Interviewer: What is the target, and where does the binder sit?

Designer: It is an archaeal protein with a cyclophilin-like domain. The binder, a nanobody, covers several strands and their neighboring loops.

Interviewer: The target sequence is MKYRVILETKDGVLAVLIIDGIKAPLCTSKLIGNIPSKCRVYRIGEGLVEIPLGASSILEKPTTRVEVGDVFYSPSTKSIYIALKSQRLTRRVTILGRLEHDEYLHTLRNLKEGLRVNIKVEAQ

The starting nanobody, numbered sequentially, is QVKLEESGGGSVQAGGSLRLSCAASGHISRNNAMGWFRQVPGKEREGVARIERAGGTPWYADSVRDRFTISQDNAKNTVYLQMNSLKLEDTAIYYCTLVHLLLVPSEDGFQVWGQGTQVTVSS

Structure prediction before any mutation:
């Protein structure tokens, strides 16, 4: 089952994440259970957007390689990330899904630090 | 932006001790690690010690294990390097650094460096 997770600012939709409950059912269940939520998001170098939701979860089909547009969870940081470039990470992570459209990458690459977002799941 | 301010360097006789400090300012979270590198002129920088802000076992280079201790005071956003039983080969410029836990620094990672502080060990 796929979920549309919407990151929303005062100025409109920042990005939409497609989270795939088949790829990582336990992490997906944990993530969806903590939504709706609010947090500040951060651009980390040129490679990541950090979404610090603080939920504890586990590794599922772990990898150290992410591709541009991937959405993943790190148990080391208890945070969700959007990959802004393809790269190898220092730790294993769980792939959750992807950005809905690559057009969101432009805005995310120019993200102001600490931007407040509302996070919600779109009803099916 | 994060800024790093190092202090505590200087000259000491072999067998002596020094304590380095590195204060960080700006946005620092549990998802960062801080550490120390050193550089002898004409050589590449080498890692000395690293500690994750969220906790865990510090890492040390083999050449300093059991002589150096890294520690942190998270209320002050400061890391320390206690250097005991100093040897002539410990003479170097010591750099504080801060990185994000997930990023590989040499591969376009988030990494911040201090300006460096000189440690000179004499006989």
């Amino acid at each position: 089952m796929k979920y549309r997770v919407i990151l929303e600012t005062k100025d409109g939709v920042l990005a939409v994440l497609i989270i795939d409950g088949i790829k990582a059912p336990l992490c997906t269940s944990k993530l969806i259970g903590n939504i709706p939520s609010k947090c500040r998001v951060y651009r980390i170098g040129e490679g990541l957007v950090e979404i610090p939701l603080g939920a504890s979860s586990i590794l599922e089909k772990p990898t150290t390689r992410v591709e541009v547009g991937d959405v993943f969870y790190s148990p080391s940081t208890k945070s969700i990330y959007i990959a802004l470039k393809s790269q190898r990470l220092t730790r294993r992570v769980t792939i959750l899904g992807r950005l809905e459209h690559d057009e969101y990458l432009h805005t995310l690459r120019n993200l102001k630090e600490g931007l407040r977002v509302n996070i919600k799941v779109e009803a099916q | 932006q994060v800024k790093l301010e190092e202090s505590g360097g200087g000259s000491v006789q072999a067998g002596g001790s020094l304590r380095l400090s590195c204060a960080a300012s700006g946005h620092i979270s549990r998802n960062n690690a801080m550490g120390w590198f050193r550089q002898v002129p004409g050589k590449e920088r080498e890692g000395v010690a690293r500690i994750e802000r969220a906790g865990g076992t510090p890492w040390y280079a083999d050449s300093v294990r059991d002589r150096f201790t890294i520690s942190q005071d998270n209320a002050k956003n400061t890391v320390y390097l206690q250097m005991n039983s100093l040897k002539l080969e410990d003479t170097a410029i010591y750099y504080c650094t801060l990185v994000h836990l997930l990023l590989v620094p040499s591969e376009d990672g988030f990494q911040v460096w201090g300006q460096g502080t000189q440690v000179t060990v004499s006989s």

What holds them together?

Designer: Mostly CDR3. Its His100, Leu102, Leu103 and Phe110 cover a patch including the target's Ile44, Leu48 and Tyr81, while its backbone hydrogen-bonds to target Thr90. All structures and outcomes here are computed, and none has been checked by experiment.

Interviewer: With that nanobody as the reference, what do Glu52Gln, Leu101Thr and Asp108Arg do?

Designer: Computed binding goes down sharply, and no reliable pose emerges. Glu52 and Asp108 form salt bridges with the target's Arg91 and Lys85. Neutralizing one acid and reversing the other's charge plausibly hurts, though Leu101Thr may contribute.

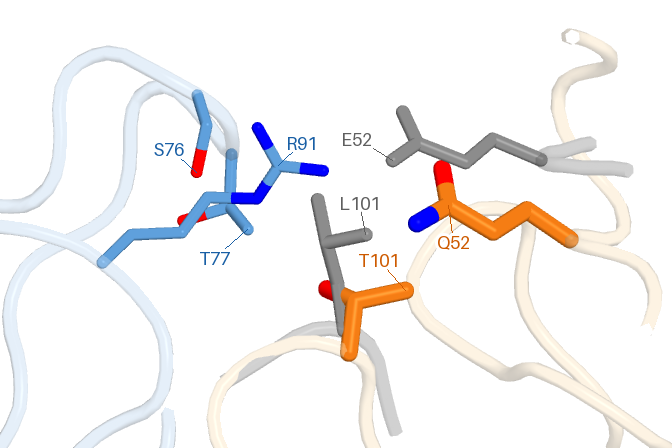
Leu101Thr and Glu52Gln near target Ser76, Thr77 and Arg91, with old side chains gray, new ones orange and target residues blue. Throughout, dashed lines are the polar contacts of just the one model drawn; the description keeps to bonds found in a majority of the models.

Interviewer: What about Leu101Glu, Asp108Glu and Phe110Leu?

Designer: This mutant is predicted to be deleterious. Glu101 keeps the backbone bond to target Thr90, adding a hydrogen bond to Ser76 and a salt bridge to Arg91. But nanobody position 108 loses target Lys85, and 110 loses Ile44 and Gly45. Those losses may outweigh the gains.

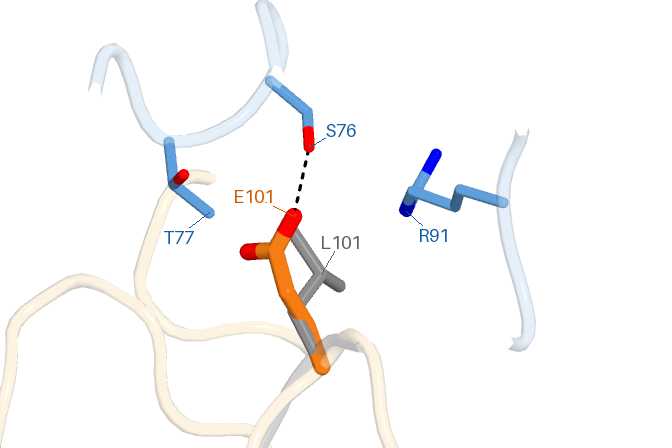
Leu101Glu with target Ser76, Thr77 and Arg91.

Interviewer: And Asn32Tyr with Val104Pro?

Designer: Computed binding holds about level. Proline rests against target Thr90 as valine does, and Tyr32 only grazes target Ile44. The nanobody's Leu103 and Phe110 give up some packing, with no evident net cost.

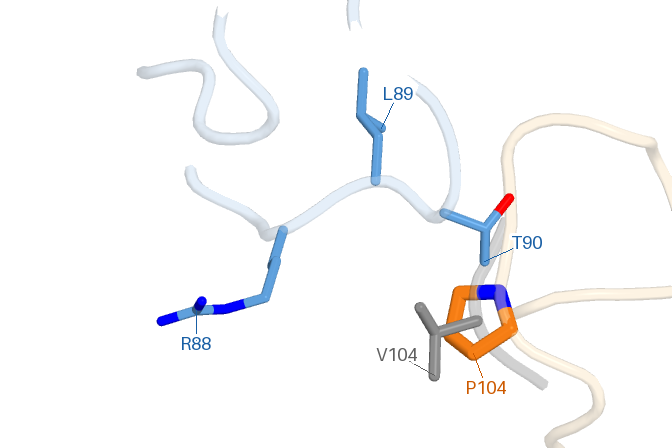
Val104Pro with target Arg88, Leu89 and Thr90.

Interviewer: How do Asn31Asp, Leu101Phe and Asp108Asn fare?

Designer: They are predicted to be strongly deleterious, leaving the pose uncertain. Asn31 hydrogen-bonds to target Glu50, which aspartate would probably repel. Asn108 also lacks the charge for the salt bridge to target Lys85, so several causes are possible.

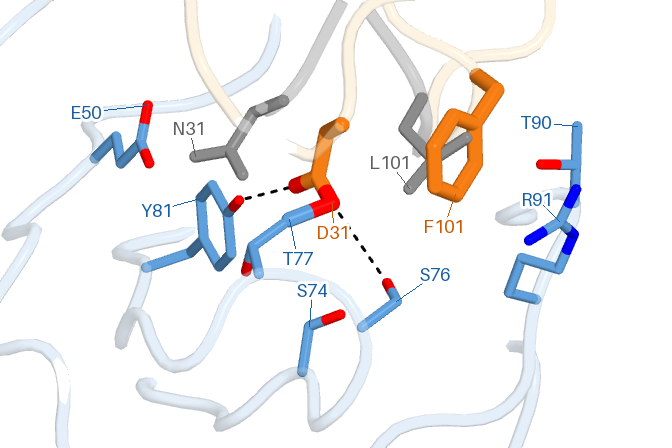
Asn31Asp and Leu101Phe near target Glu50, Ser76, Thr77 and Arg91.

Interviewer: What happens with Arg30His, Arg50Ala and Leu102Arg?

Designer: Computed binding goes far down, without a dependable pose. Arg30 lies near the target's like-charged Lys78, and Arg50 makes no lasting contact. Leu102, however, nestles among target Leu48, Ser74, Tyr81 and Arg91, where a long, positive side chain seems a poor fit.

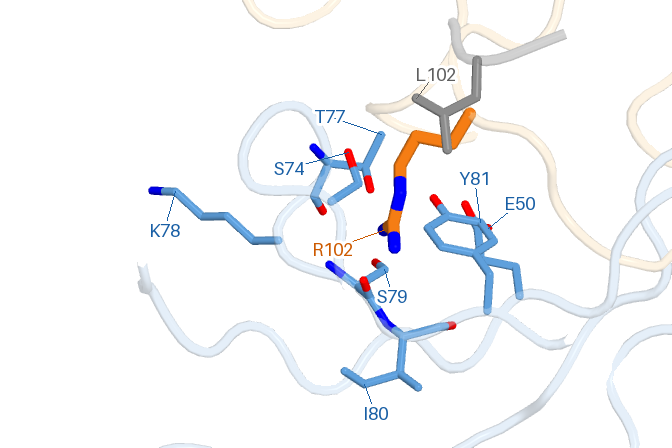
Leu102Arg, overlaid on the reference pose, with target Ser74, Thr77 and Tyr81.

Interviewer: And Val99Gly with Ser106Asp?

Designer: The pair is predicted to be beneficial and becomes the reference. Neither CDR3 position steadily touches the target, before or after. Nanobody Arg30 no longer sits near target Lys78, which might ease repulsion, but the contacts offer no direct explanation.

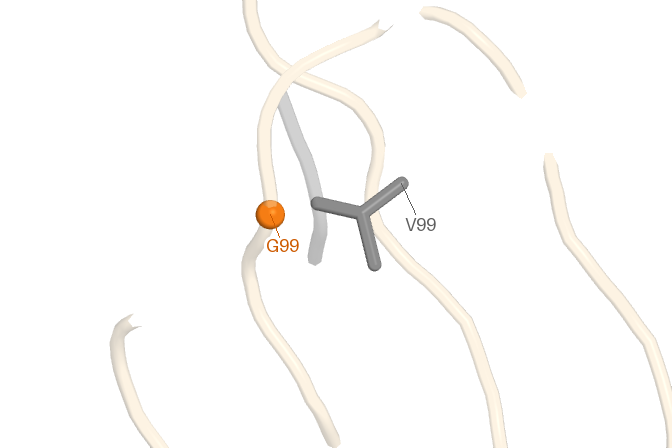
Val99Gly, with no target residue close enough to draw.

Interviewer: What do Arg30Ser, Asn32Tyr and Gly109Tyr do?

Designer: Computed binding goes down. Positions 30 and 109 remain off the interface, and Tyr32 just brushes target Ile44. Nanobody Val104 gains contact with target Leu89, but His27 loses target Tyr42, perhaps because CDR1 shifts.

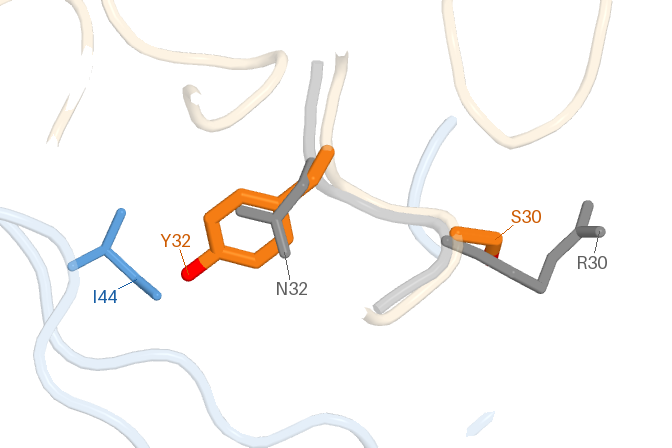
Asn32Tyr and Arg30Ser with target Ile44.

Interviewer: How about Leu102His, Val104Ala and Pro105Ile?

Designer: The predicted effect is severely deleterious, and the model cannot place the nanobody reliably. Histidine brings polarity to leucine's seat against target Tyr81, and alanine offers Thr90 less surface. Pro105 has no stable contact but may shape the loop.

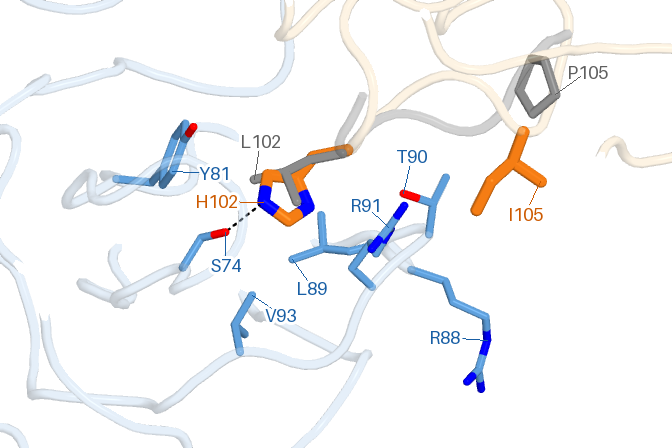
Leu102His and Pro105Ile near target Ser74, Tyr81, Thr90 and Arg91.

Interviewer: And Leu101Val with Leu102Tyr?

Designer: Down goes computed binding, by a wide margin, with no trustworthy pose. In the reference, Leu101 lies against target Thr77 and Arg91, and both leucines bond to Thr90 through their backbones. A shorter side chain beside a bulkier one could disturb that arrangement.

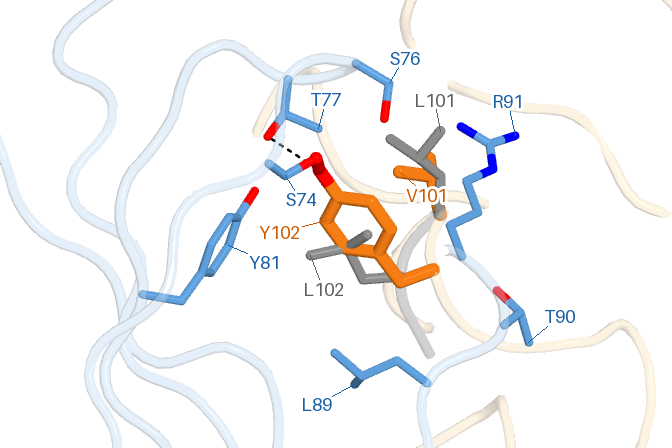
Leu102Tyr and Leu101Val near target Thr77, Tyr81, Thr90 and Arg91.

Interviewer: What about Asn32Tyr with Gln111Leu?

Designer: That is predicted to be neutral. Gln111 skims target Ile44 and Gly45, whereas leucine makes hydrophobic contact with Ile44. Tyr32 hardly reaches that residue, and nanobody His27 loses target Tyr42, possibly offsetting any gain.

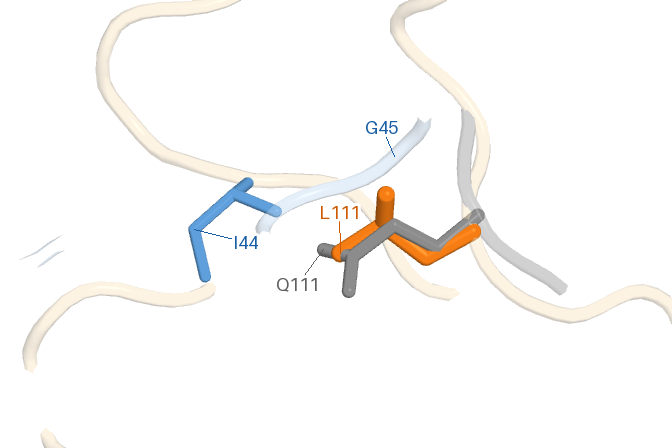
Gln111Leu with target Ile44 and Gly45.

Interviewer: And Gly109Tyr with Gln111Leu?

Designer: Computed binding is essentially unchanged. Position 109 stays clear of the target, and here leucine loses even glutamine's light contact. Its packing against target Ile44 thus seems to depend on context.

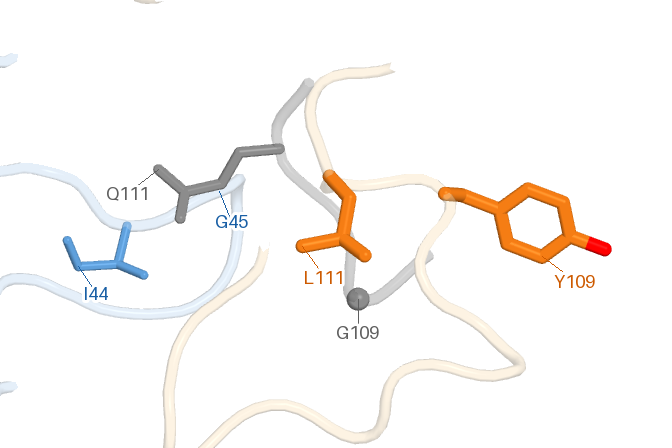
Gln111Leu and Gly109Tyr with target Ile44 and Gly45.

Interviewer: What comes of Gly55Ser, Val104Pro and Gln111Leu?

Designer: Computed binding goes up, making this mutant the reference. Pro104 keeps the contact with target Thr90, while Ser55 in CDR2 and Leu111 have no persistent partner, so the contacts don't explain the gain. Proline might stiffen CDR3, but it also appears in a neutral mutant, and no mutation here is isolated.

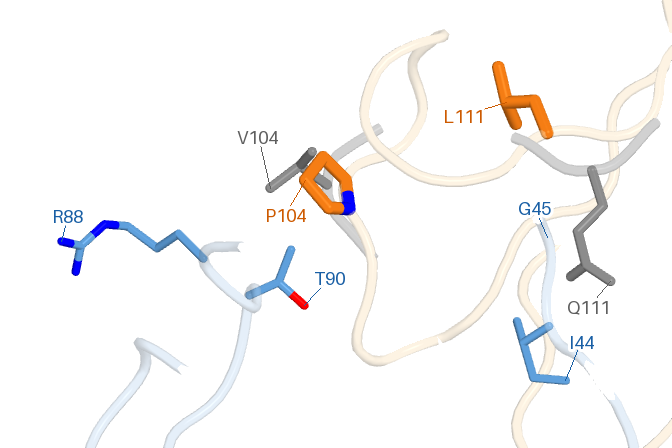
Val104Pro and Gln111Leu with target Ile44, Gly45, Arg88 and Thr90.

Interviewer: How do Glu52Asn and His100Arg fare?

Designer: They are predicted to be highly deleterious, with the pose unresolved. Asparagine cannot keep the salt bridge to target Arg91. His100 fits against target Ile44 and Tyr81 while hydrogen-bonding to Glu50; arginine could complement that acid but may not reproduce the ring's fit.

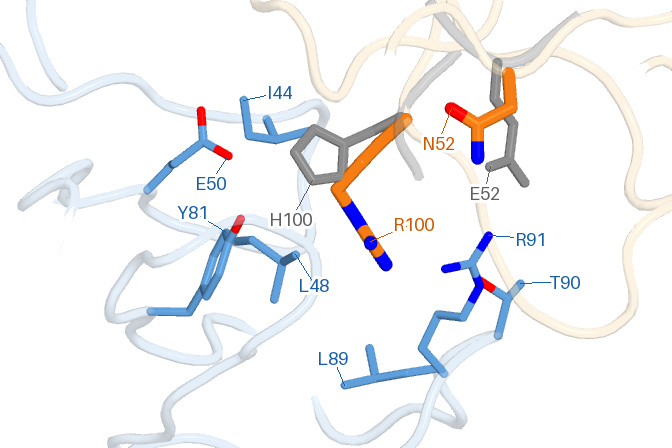
His100Arg and Glu52Asn, overlaid on the reference pose, with target Ile44, Glu50, Tyr81 and Arg91.

Interviewer: And Leu101Trp with Leu102Phe?

Designer: Computed binding goes down steeply, and no convincing pose forms. The leucines meet target Thr77, Ser74, Tyr81 and Arg91. Aromatic rings are hydrophobic too, but their bulk may push the backbone away from Thr90.

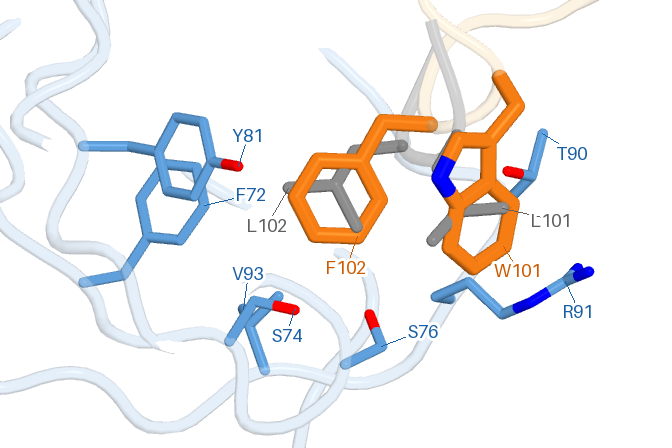
Leu102Phe and Leu101Trp near target Ser74, Tyr81, Thr90 and Arg91.

Interviewer: What about Asn31Asp, Leu102Val and Asp108Asn?

Designer: The combination is predicted to be very deleterious, although a pose remains. Asp31 faces target Glu50 with a like charge instead of a hydrogen bond. Val102 retains target Tyr81 and Arg91 but loses Ser74 and part of the backbone bonding to Thr90. Asn108 scarcely meets target Lys85, where Asp108 has a backbone hydrogen bond. Nanobody Leu101, Pro104 and Phe110 also lose contacts, suggesting the whole loop loosens.

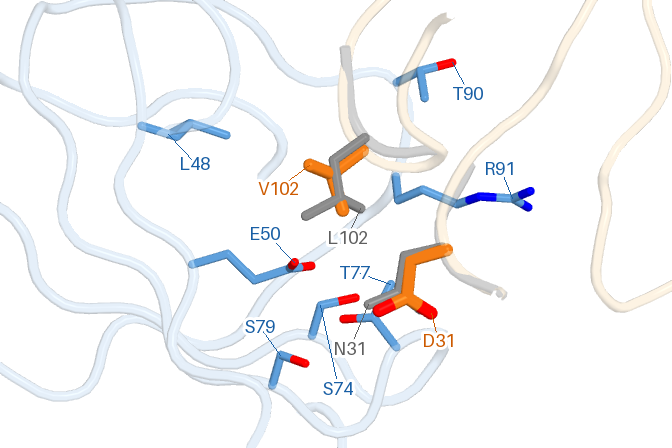
Leu102Val and Asn31Asp near target Glu50, Ser74, Thr77, Thr90 and Arg91.

Interviewer: And Leu102Arg with Leu103Ile?

Designer: Computed binding goes down heavily, with no credible pose. Arginine would put a positive charge beside target Arg91, and isoleucine's different branching may spoil Leu103's fit against target Ile44 and Leu48. Their effects cannot be separated.

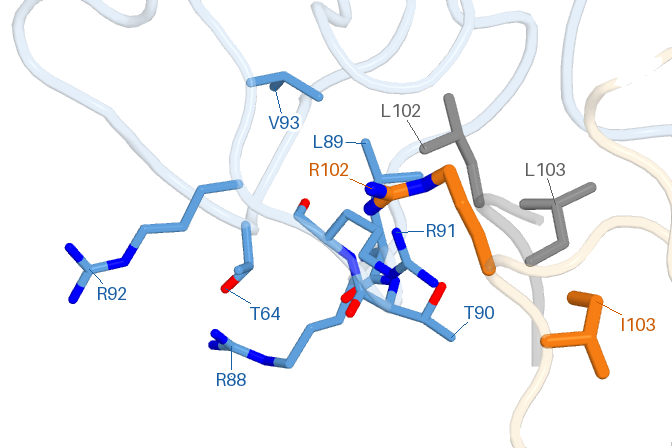
Leu102Arg and Leu103Ile, overlaid on the reference pose, with target Leu89, Thr90 and Arg91.

Interviewer: Which design comes out best?

Designer: The one carrying Gly55Ser, Val99Gly, Val104Pro, Ser106Asp and Gln111Leu. Its predicted binding is far better than the start's, and its interface is modelled with confidence.

Its sequence is QVKLEESGGGSVQAGGSLRLSCAASGHISRNNAMGWFRQVPGKEREGVARIERASGTPWYADSVRDRFTISQDNAKNTVYLQMNSLKLEDTAIYYCTLGHLLLPPDEDGFLVWGQGTQVTVSS

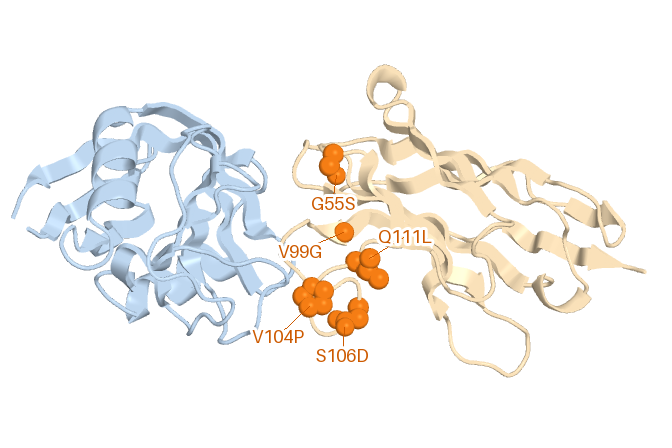
The final complex, with the target pale blue, the nanobody pale orange and side chains that differ from the start as orange spheres.

Interviewer: What does this target want from a binder?

Designer: The predictions favor keeping the CDR3 core. That means histidine at 100 for target Ile44, Tyr81 and Glu50, and leucines at 101 and 102, with their backbones bonded to target Thr90. Leu103 and Phe110 supply hydrophobic cover for target Ile44, and proline or valine suits 104. Around the core, they favor His27 against target Tyr42, a neutral hydrogen-bonding Asn31 facing Glu50, acidic Glu52 for Arg91, and Asp108 by Lys85.

They argue against an acid at 31, losing the acids at 52 and 108, and making 102 charged, aromatic or smaller, although each of those changes comes bundled with others. The predicted gains come from mutants that leave the core intact and mostly alter residues outside the interface.